# Substitutions in a minibinder against FabZ

The target was bacterial 3-hydroxyacyl-[acyl-carrier-protein] dehydratase FabZ.

Target sequence: MTLEILDIMKLLPHRYPFLLVDRIEDLEPGKRAVGIKNVTINEPFFQGHYPGHPIMPGVLIIEAMAQVGGAVAAITAGDKDDQVPYFTGINKARFRRPVGPGDVLQLQLELLSSRRGLFVFSGKAYVDGNLVAEAELKAVFAPRSQD

Starting binder sequence: GRLARFSDDELREIDAALTRAHDELRASHPDVPDGLGPLTPDEVRAAVDEVLPERLRRKLGYRYSHAIPMVQLAVVMPGQYDIYRELFRVELSQ

Every structure and outcome here came from a computed prediction of the interface, not from a laboratory measurement.

## 1. p.Arg45Thr

Giving the binder p.Arg45Thr improved predicted binding. In binder helix 2, Arg45 had hydrogen-bonded to and rested against target His49, and threonine did both with a short, neutral side chain. Binder Tyr64 also gained contact with target Tyr50. A less flexible residue may have made the same interactions at a lower cost in mobility. This candidate became the parent sequence.

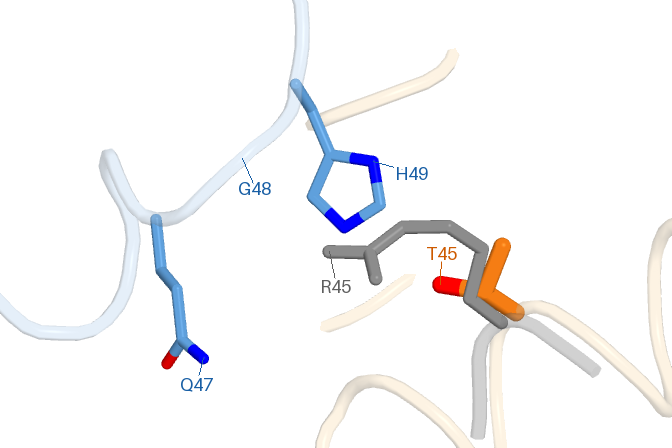
The p.Arg45Thr site, with the old side chain in gray, the new one in orange, and target Gln47, Gly48 and His49 in blue. The close-ups each come from a single predicted structure, whose polar contacts are dashed; some don't hold up in repeat predictions, and the text doesn't count them.

## 2. p.Pro41Gln

For the p.Pro41Gln candidate, predicted affinity held about steady. Pro41, in binder helix 2, had only grazed target Gln47, whereas glutamine hydrogen-bonded to the backbone of target Pro44. Binder Tyr64 gained packing against target His49, while binder Pro69 lost target Leu60. The new bond may simply have replaced one to water. The parent sequence was kept.

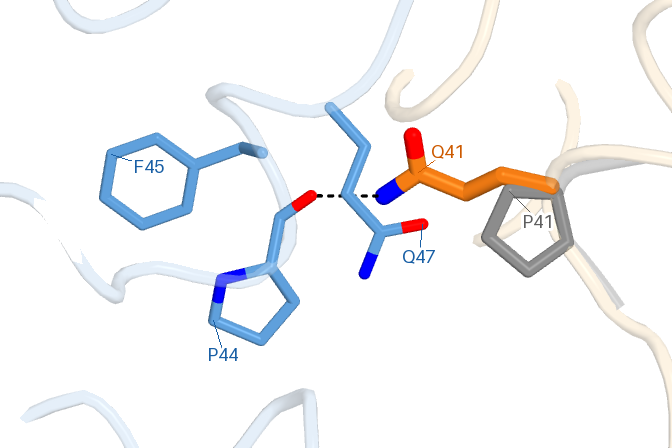
The p.Pro41Gln site beside target Pro44, Phe45 and Gln47.

## 3. p.Leu73Ala and p.Pro78Arg

The computed verdict on p.Leu73Ala with p.Pro78Arg was strongly detrimental. Leu73, in binder helix 4, had lain against target Phe18 and Glu63, but alanine reached only Phe18. Binder loop position 78 brushed target Tyr86 and Asp147 both before and after. Farther away, binder Val90 and Gln94 lost target Ala93 and Arg94, respectively. The missing leucine bulk was a plausible cause, but neither substitution was tested alone. Both were dropped.

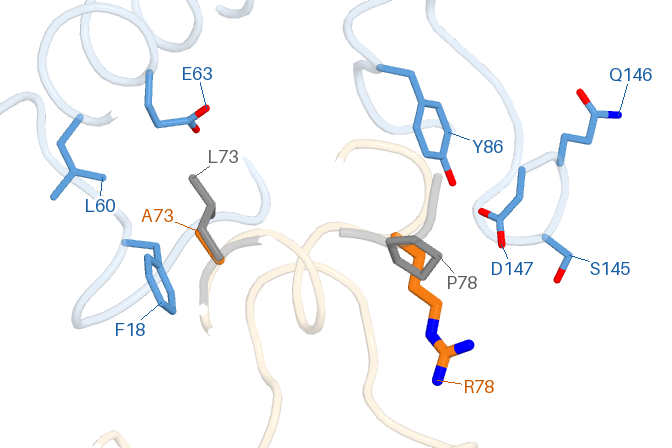
The p.Leu73Ala and p.Pro78Arg sites with target residues including Phe18, Glu63, Tyr86 and Asp147.

## 4. p.Ile83Ala

The effect of p.Ile83Ala was a large reduction in modelled target engagement. Ile83, in binder helix 5, had covered target Phe87, Thr88 and Ile90, of which alanine retained only Phe87. Binder Gln80 also lost its hydrogen bond to the Phe87 backbone, although binder Pro69 gained target Phe18. A methyl group was probably too small to cover this target strand, and the parent sequence stood.

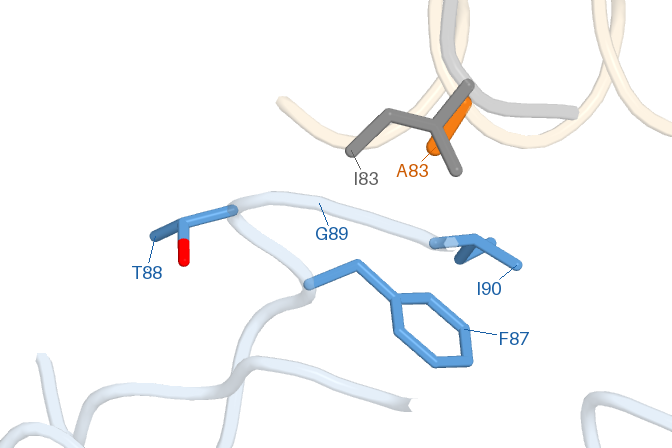
The p.Ile83Ala site against target Phe87, Thr88, Gly89 and Ile90.

## 5. p.Tyr62Gln and p.Ile83His

With p.Tyr62Gln and p.Ile83His, predicted affinity fell far below that of the parent sequence. Tyr62, in binder helix 4, had rested against target Tyr50, His53 and Ile55, and binder Ile83 against the strand around target Phe87. The candidate could not be placed reliably, so its contacts were unknown. Both substitutions made packing residues more polar, and either could have been responsible. Neither was kept.

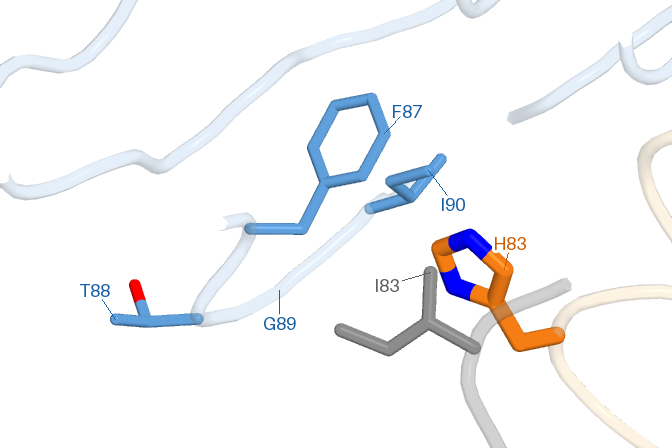
The p.Ile83His substitution laid onto the parent's pose, near target Phe87, Thr88 and Ile90.

## 6. p.Glu91Thr

Introducing p.Glu91Thr caused a large loss of predicted binding. Glu91, in binder helix 5, had hydrogen-bonded to the backbone of target Gly58 and leaned on target Phe95. No dependable arrangement emerged for the threonine candidate, which was discarded. Threonine may have been too short to reach that backbone, and its branched side chain is also less suited to a helix.

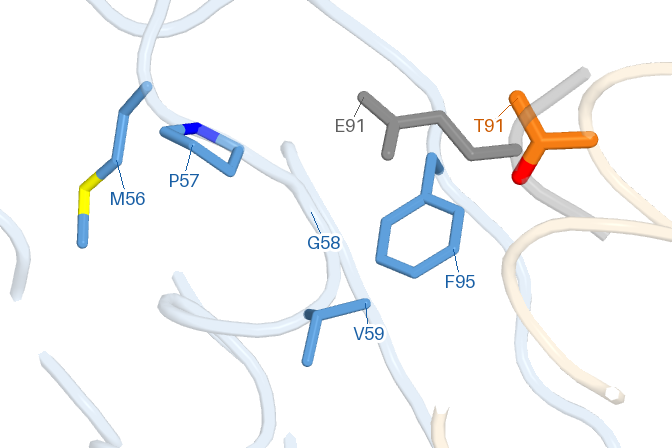
The p.Glu91Thr substitution laid onto the parent's pose, near target Pro57, Gly58, Val59 and Phe95.

## 7. p.Asp34Tyr and p.Val90Leu

For the candidate carrying p.Asp34Tyr and p.Val90Leu, predicted affinity improved. Binder loop residue Asp34 had formed a salt bridge with target Arg144. Tyrosine gave up the charge pairing but still touched Arg144, spread across target Pro13, His14, Val84 and Tyr86, and hydrogen-bonded to the backbone of target Pro85.

In binder helix 5, Leu90 met target Ala93 and Phe95, as valine had. Binder Tyr64 lost target Tyr50, and binder Leu87 lost target Val59. The broad aromatic contact was the more visible explanation, but the leucine could also have contributed. Both entered the parent sequence.

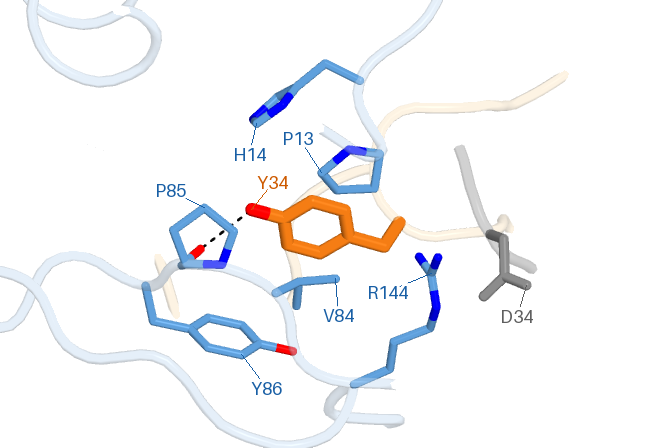
The p.Asp34Tyr site among target Pro13, His14, Val84, Pro85, Tyr86 and Arg144.

## 8. p.Tyr64Ser and p.Tyr84Met

Together, p.Tyr64Ser and p.Tyr84Met were predicted to be severely detrimental. Tyr64, in binder helix 4, had contacted target His49. Tyr84, in binder helix 5, had nestled among target Val59, Glu63 and Phe87 while hydrogen-bonding to Glu63. The new complex was too uncertain to interpret. Both rings were gone, and methionine had no hydroxyl to offer Glu63, but these possible costs could not be separated. The pair was rejected.

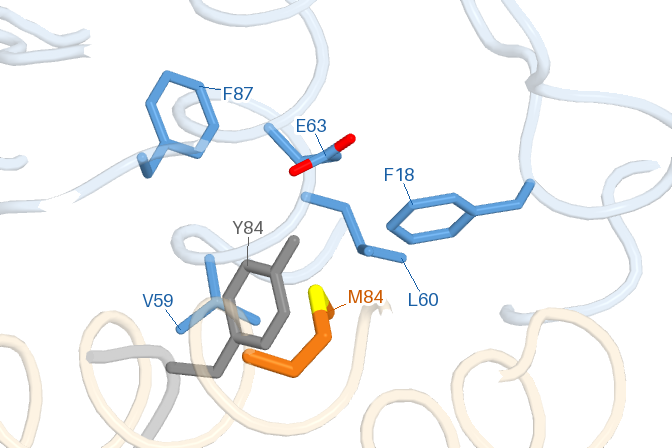
The p.Tyr84Met site with target residues including Val59, Glu63 and Phe87.

## 9. p.Pro69Ala

With p.Pro69Ala, modelled target engagement improved over the parent sequence. Pro69, in binder helix 4, had touched target Phe45 and Pro57, and alanine kept only Pro57. Binder Tyr34 also lost target Tyr86, and binder Gln94 lost a hydrogen bond to the backbone of target Ala93. The contacts therefore did not explain the gain. Alanine may have suited the helix better by restoring the backbone NH that proline lacks. It was carried forward.

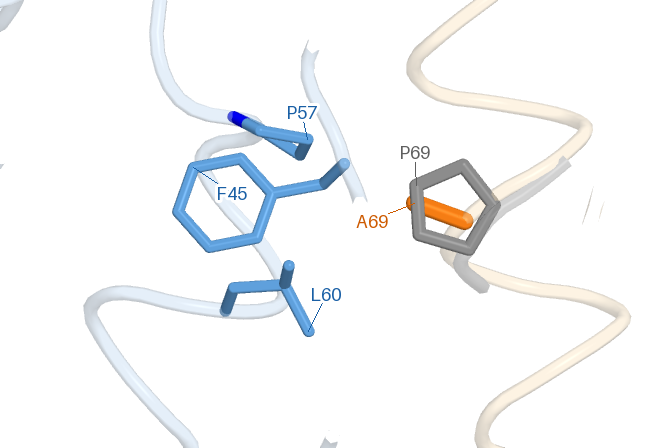
The p.Pro69Ala site facing target Phe45, Pro57 and Leu60.

## 10. p.Arg26Leu and p.Leu73Arg

For p.Arg26Leu with p.Leu73Arg, predicted affinity fell. In binder helix 1, Arg26 had hydrogen-bonded to the backbone of target Gln146, whereas leucine found no lasting partner. Binder Arg73 kept target Phe18, exchanged Glu63 for Leu20 and Leu60, and bonded to the backbones of target Pro17 and Phe18. Binder Tyr34, Gly35 and Leu87 gained contacts too.

Placing a charge among nonpolar residues, losing the Arg26 bond, or both may have outweighed these additions. The parent sequence was retained.

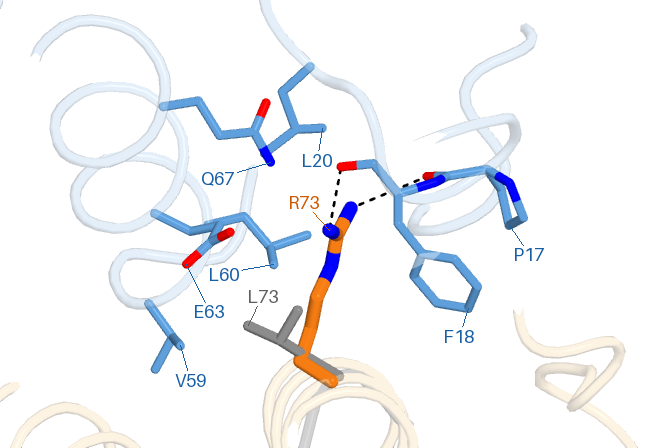
The p.Leu73Arg site with target residues including Pro17, Phe18, Leu20, Leu60 and Glu63.

## 11. p.Ser65Gly

Giving the binder p.Ser65Gly left predicted binding essentially unchanged. Neither residue at this helix 4 position engaged the target consistently, which probably explained the tolerance. Binder Tyr34 gained packing against target Pro85 and Tyr86, and binder Gly35 made a backbone hydrogen bond with target Arg15, without evident benefit. The substitution was not adopted.

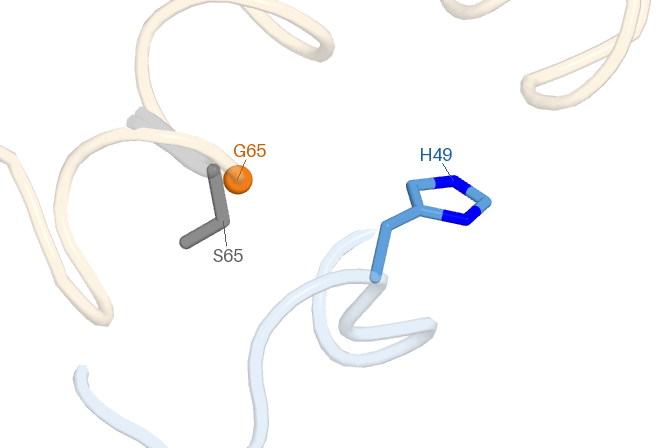
The p.Ser65Gly site with target His49.

## 12. p.Ala69Gly

For the p.Ala69Gly candidate, predicted affinity declined sharply. The methyl group of binder Ala69 had sat against target Pro57, while glycine merely skimmed target Phe18. New hydrogen bonds from binder Tyr34 and Gln94 did not compensate. Glycine probably both left a gap and loosened helix 4, and alanine stayed.

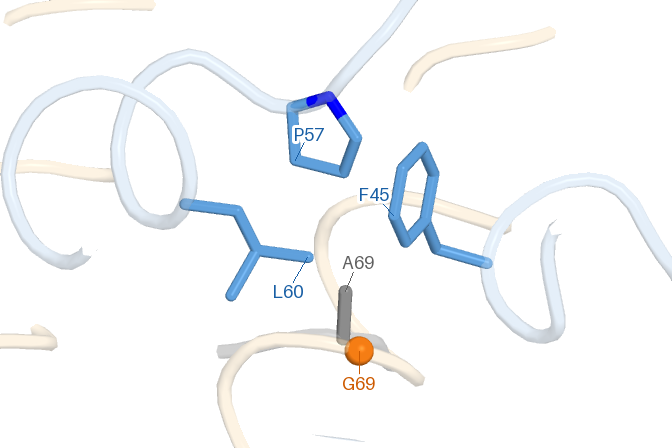
The p.Ala69Gly site facing target Phe45, Pro57 and Leu60.

## 13. p.Ala69Glu

The computed verdict on p.Ala69Glu was strongly detrimental. Glutamate kept target Pro57 and reached Phe45, as proline once had. Binder Tyr34 traded target His14 for Tyr86, and binder Leu36 gained target Pro17. The likely penalty was stripping water from a carboxylate in a nonpolar spot. The parent sequence kept alanine, the only residue tried here that was at once nonpolar and well suited to a helix.

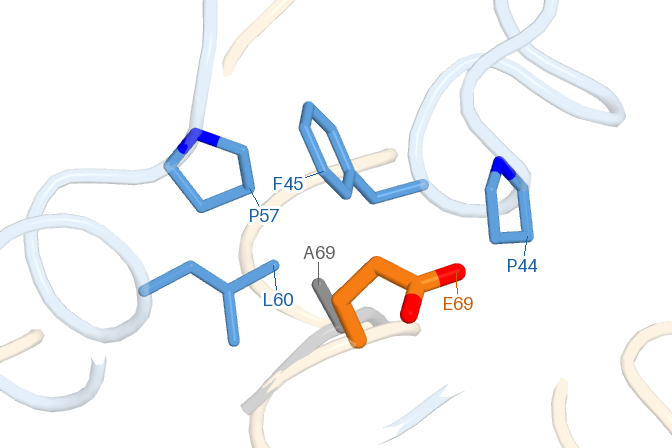
The p.Ala69Glu site facing target Pro44, Phe45, Pro57 and Leu60.

## 14. p.Leu36Asp

With p.Leu36Asp, modelled target engagement was comparable to that of the parent sequence. Both residues at this binder loop position lay against target Arg15, and aspartate added a backbone-to-backbone hydrogen bond with target Tyr16. Binder Leu87 and Gln94 regained contacts with target Val59 and Ala93, respectively. No salt bridge to Arg15 appeared, so the charge may have added little. Leucine was retained.

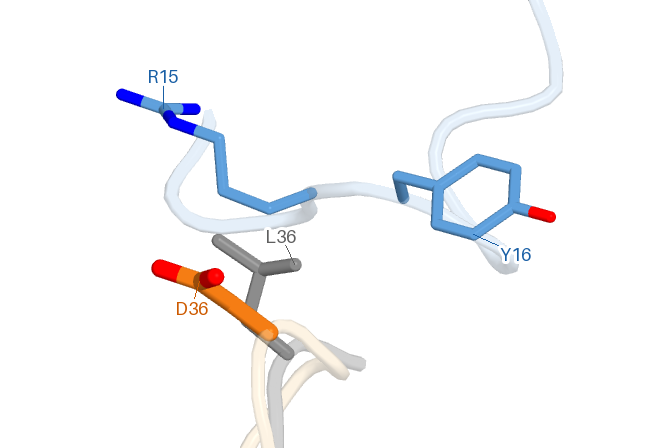
The p.Leu36Asp site beside target Arg15 and Tyr16.

## 15. p.His66Ile and p.Glu91Ile

For p.His66Ile with p.Glu91Ile, predicted affinity fell steeply. His66, in binder helix 4, had contacted target Ile55 and Pro57 and hydrogen-bonded to the Ile55 backbone, while binder Glu91 had bonded to the backbone of target Gly58. The candidate's placement was unresolved, but isoleucine side chains could supply neither bond. The result echoed p.Glu91Thr and left the separate cost at position 66 unknown. Neither substitution was kept.

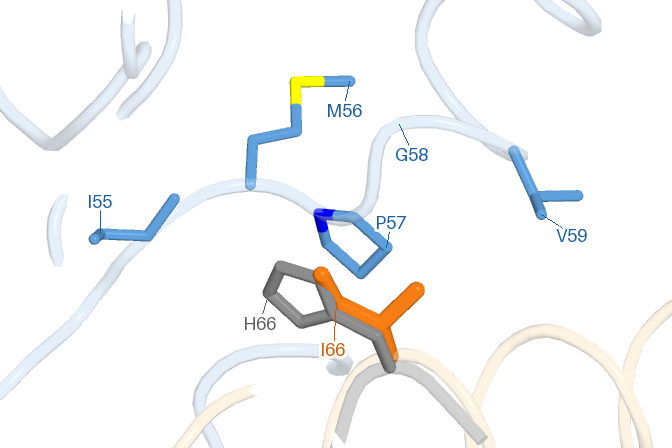
The p.His66Ile substitution laid onto the parent's pose, near target Ile55, Met56, Pro57 and Gly58.

## 16. p.Pro78Glu

Introducing p.Pro78Glu made no appreciable difference to predicted binding. Binder loop residue Pro78 had rested on target Asp147, and glutamate instead hydrogen-bonded to target Ser145. Binder Tyr34 exchanged target His14 for Tyr86, and binder Gly35 gained a backbone bond with target Arg15. These trades apparently balanced, and the parent sequence stood.

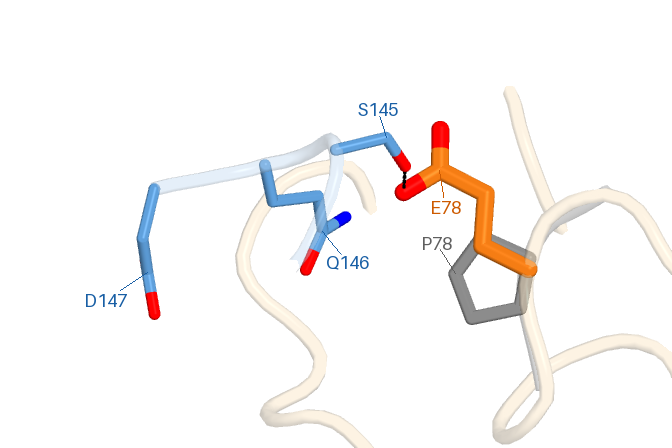
The p.Pro78Glu site beside target Ser145, Gln146 and Asp147.

## The resulting design and what the predictions favored

The best design combined p.Asp34Tyr, p.Arg45Thr, p.Pro69Ala and p.Val90Leu. Its interface was confidently modelled, and it was predicted to bind far better than the starting binder.

Final binder sequence: GRLARFSDDELREIDAALTRAHDELRASHPDVPYGLGPLTPDEVTAAVDEVLPERLRRKLGYRYSHAIAMVQLAVVMPGQYDIYRELFRLELSQ

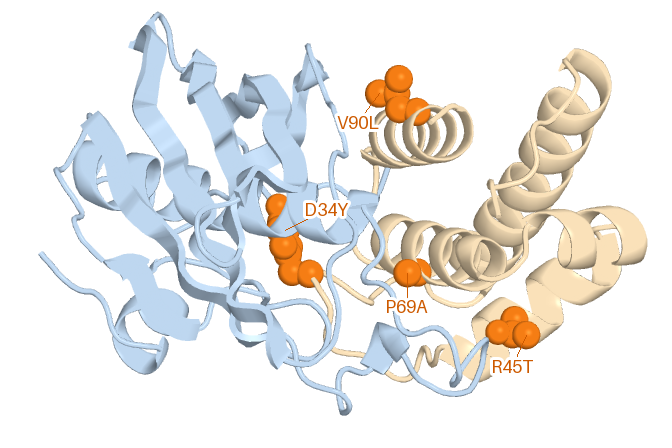
The whole final complex, with the target in pale blue, the binder in pale orange and the substituted side chains as orange spheres.

The predictions favored an interface carried by binder helices 4 and 5. Single substitutions gave the clearest preferences: a bulky hydrophobic residue at 83 against target Phe87 and Ile90, a long hydrogen-bond acceptor at 91 for the target Gly58 backbone, and alanine at 69 against target Pro57. Threonine was preferred to arginine at 45, although it was not among the final contacts.

Paired substitutions gave more tentative support to binder Tyr34 with Leu90, and to keeping Leu73 against target Phe18, the rings of Tyr62, Tyr64 and Tyr84, and the hydrogen bonds of Arg26 and His66. Binder positions 36, 41, 65 and 78 each tolerated a replacement without benefit.

The predictions disfavored trimming binder position 83, shortening 91, and placing glycine, glutamate or, less severely, proline at 69. Extra hydrogen bonds alone were a poor guide to predicted affinity, since they also appeared in candidates that stayed level or declined.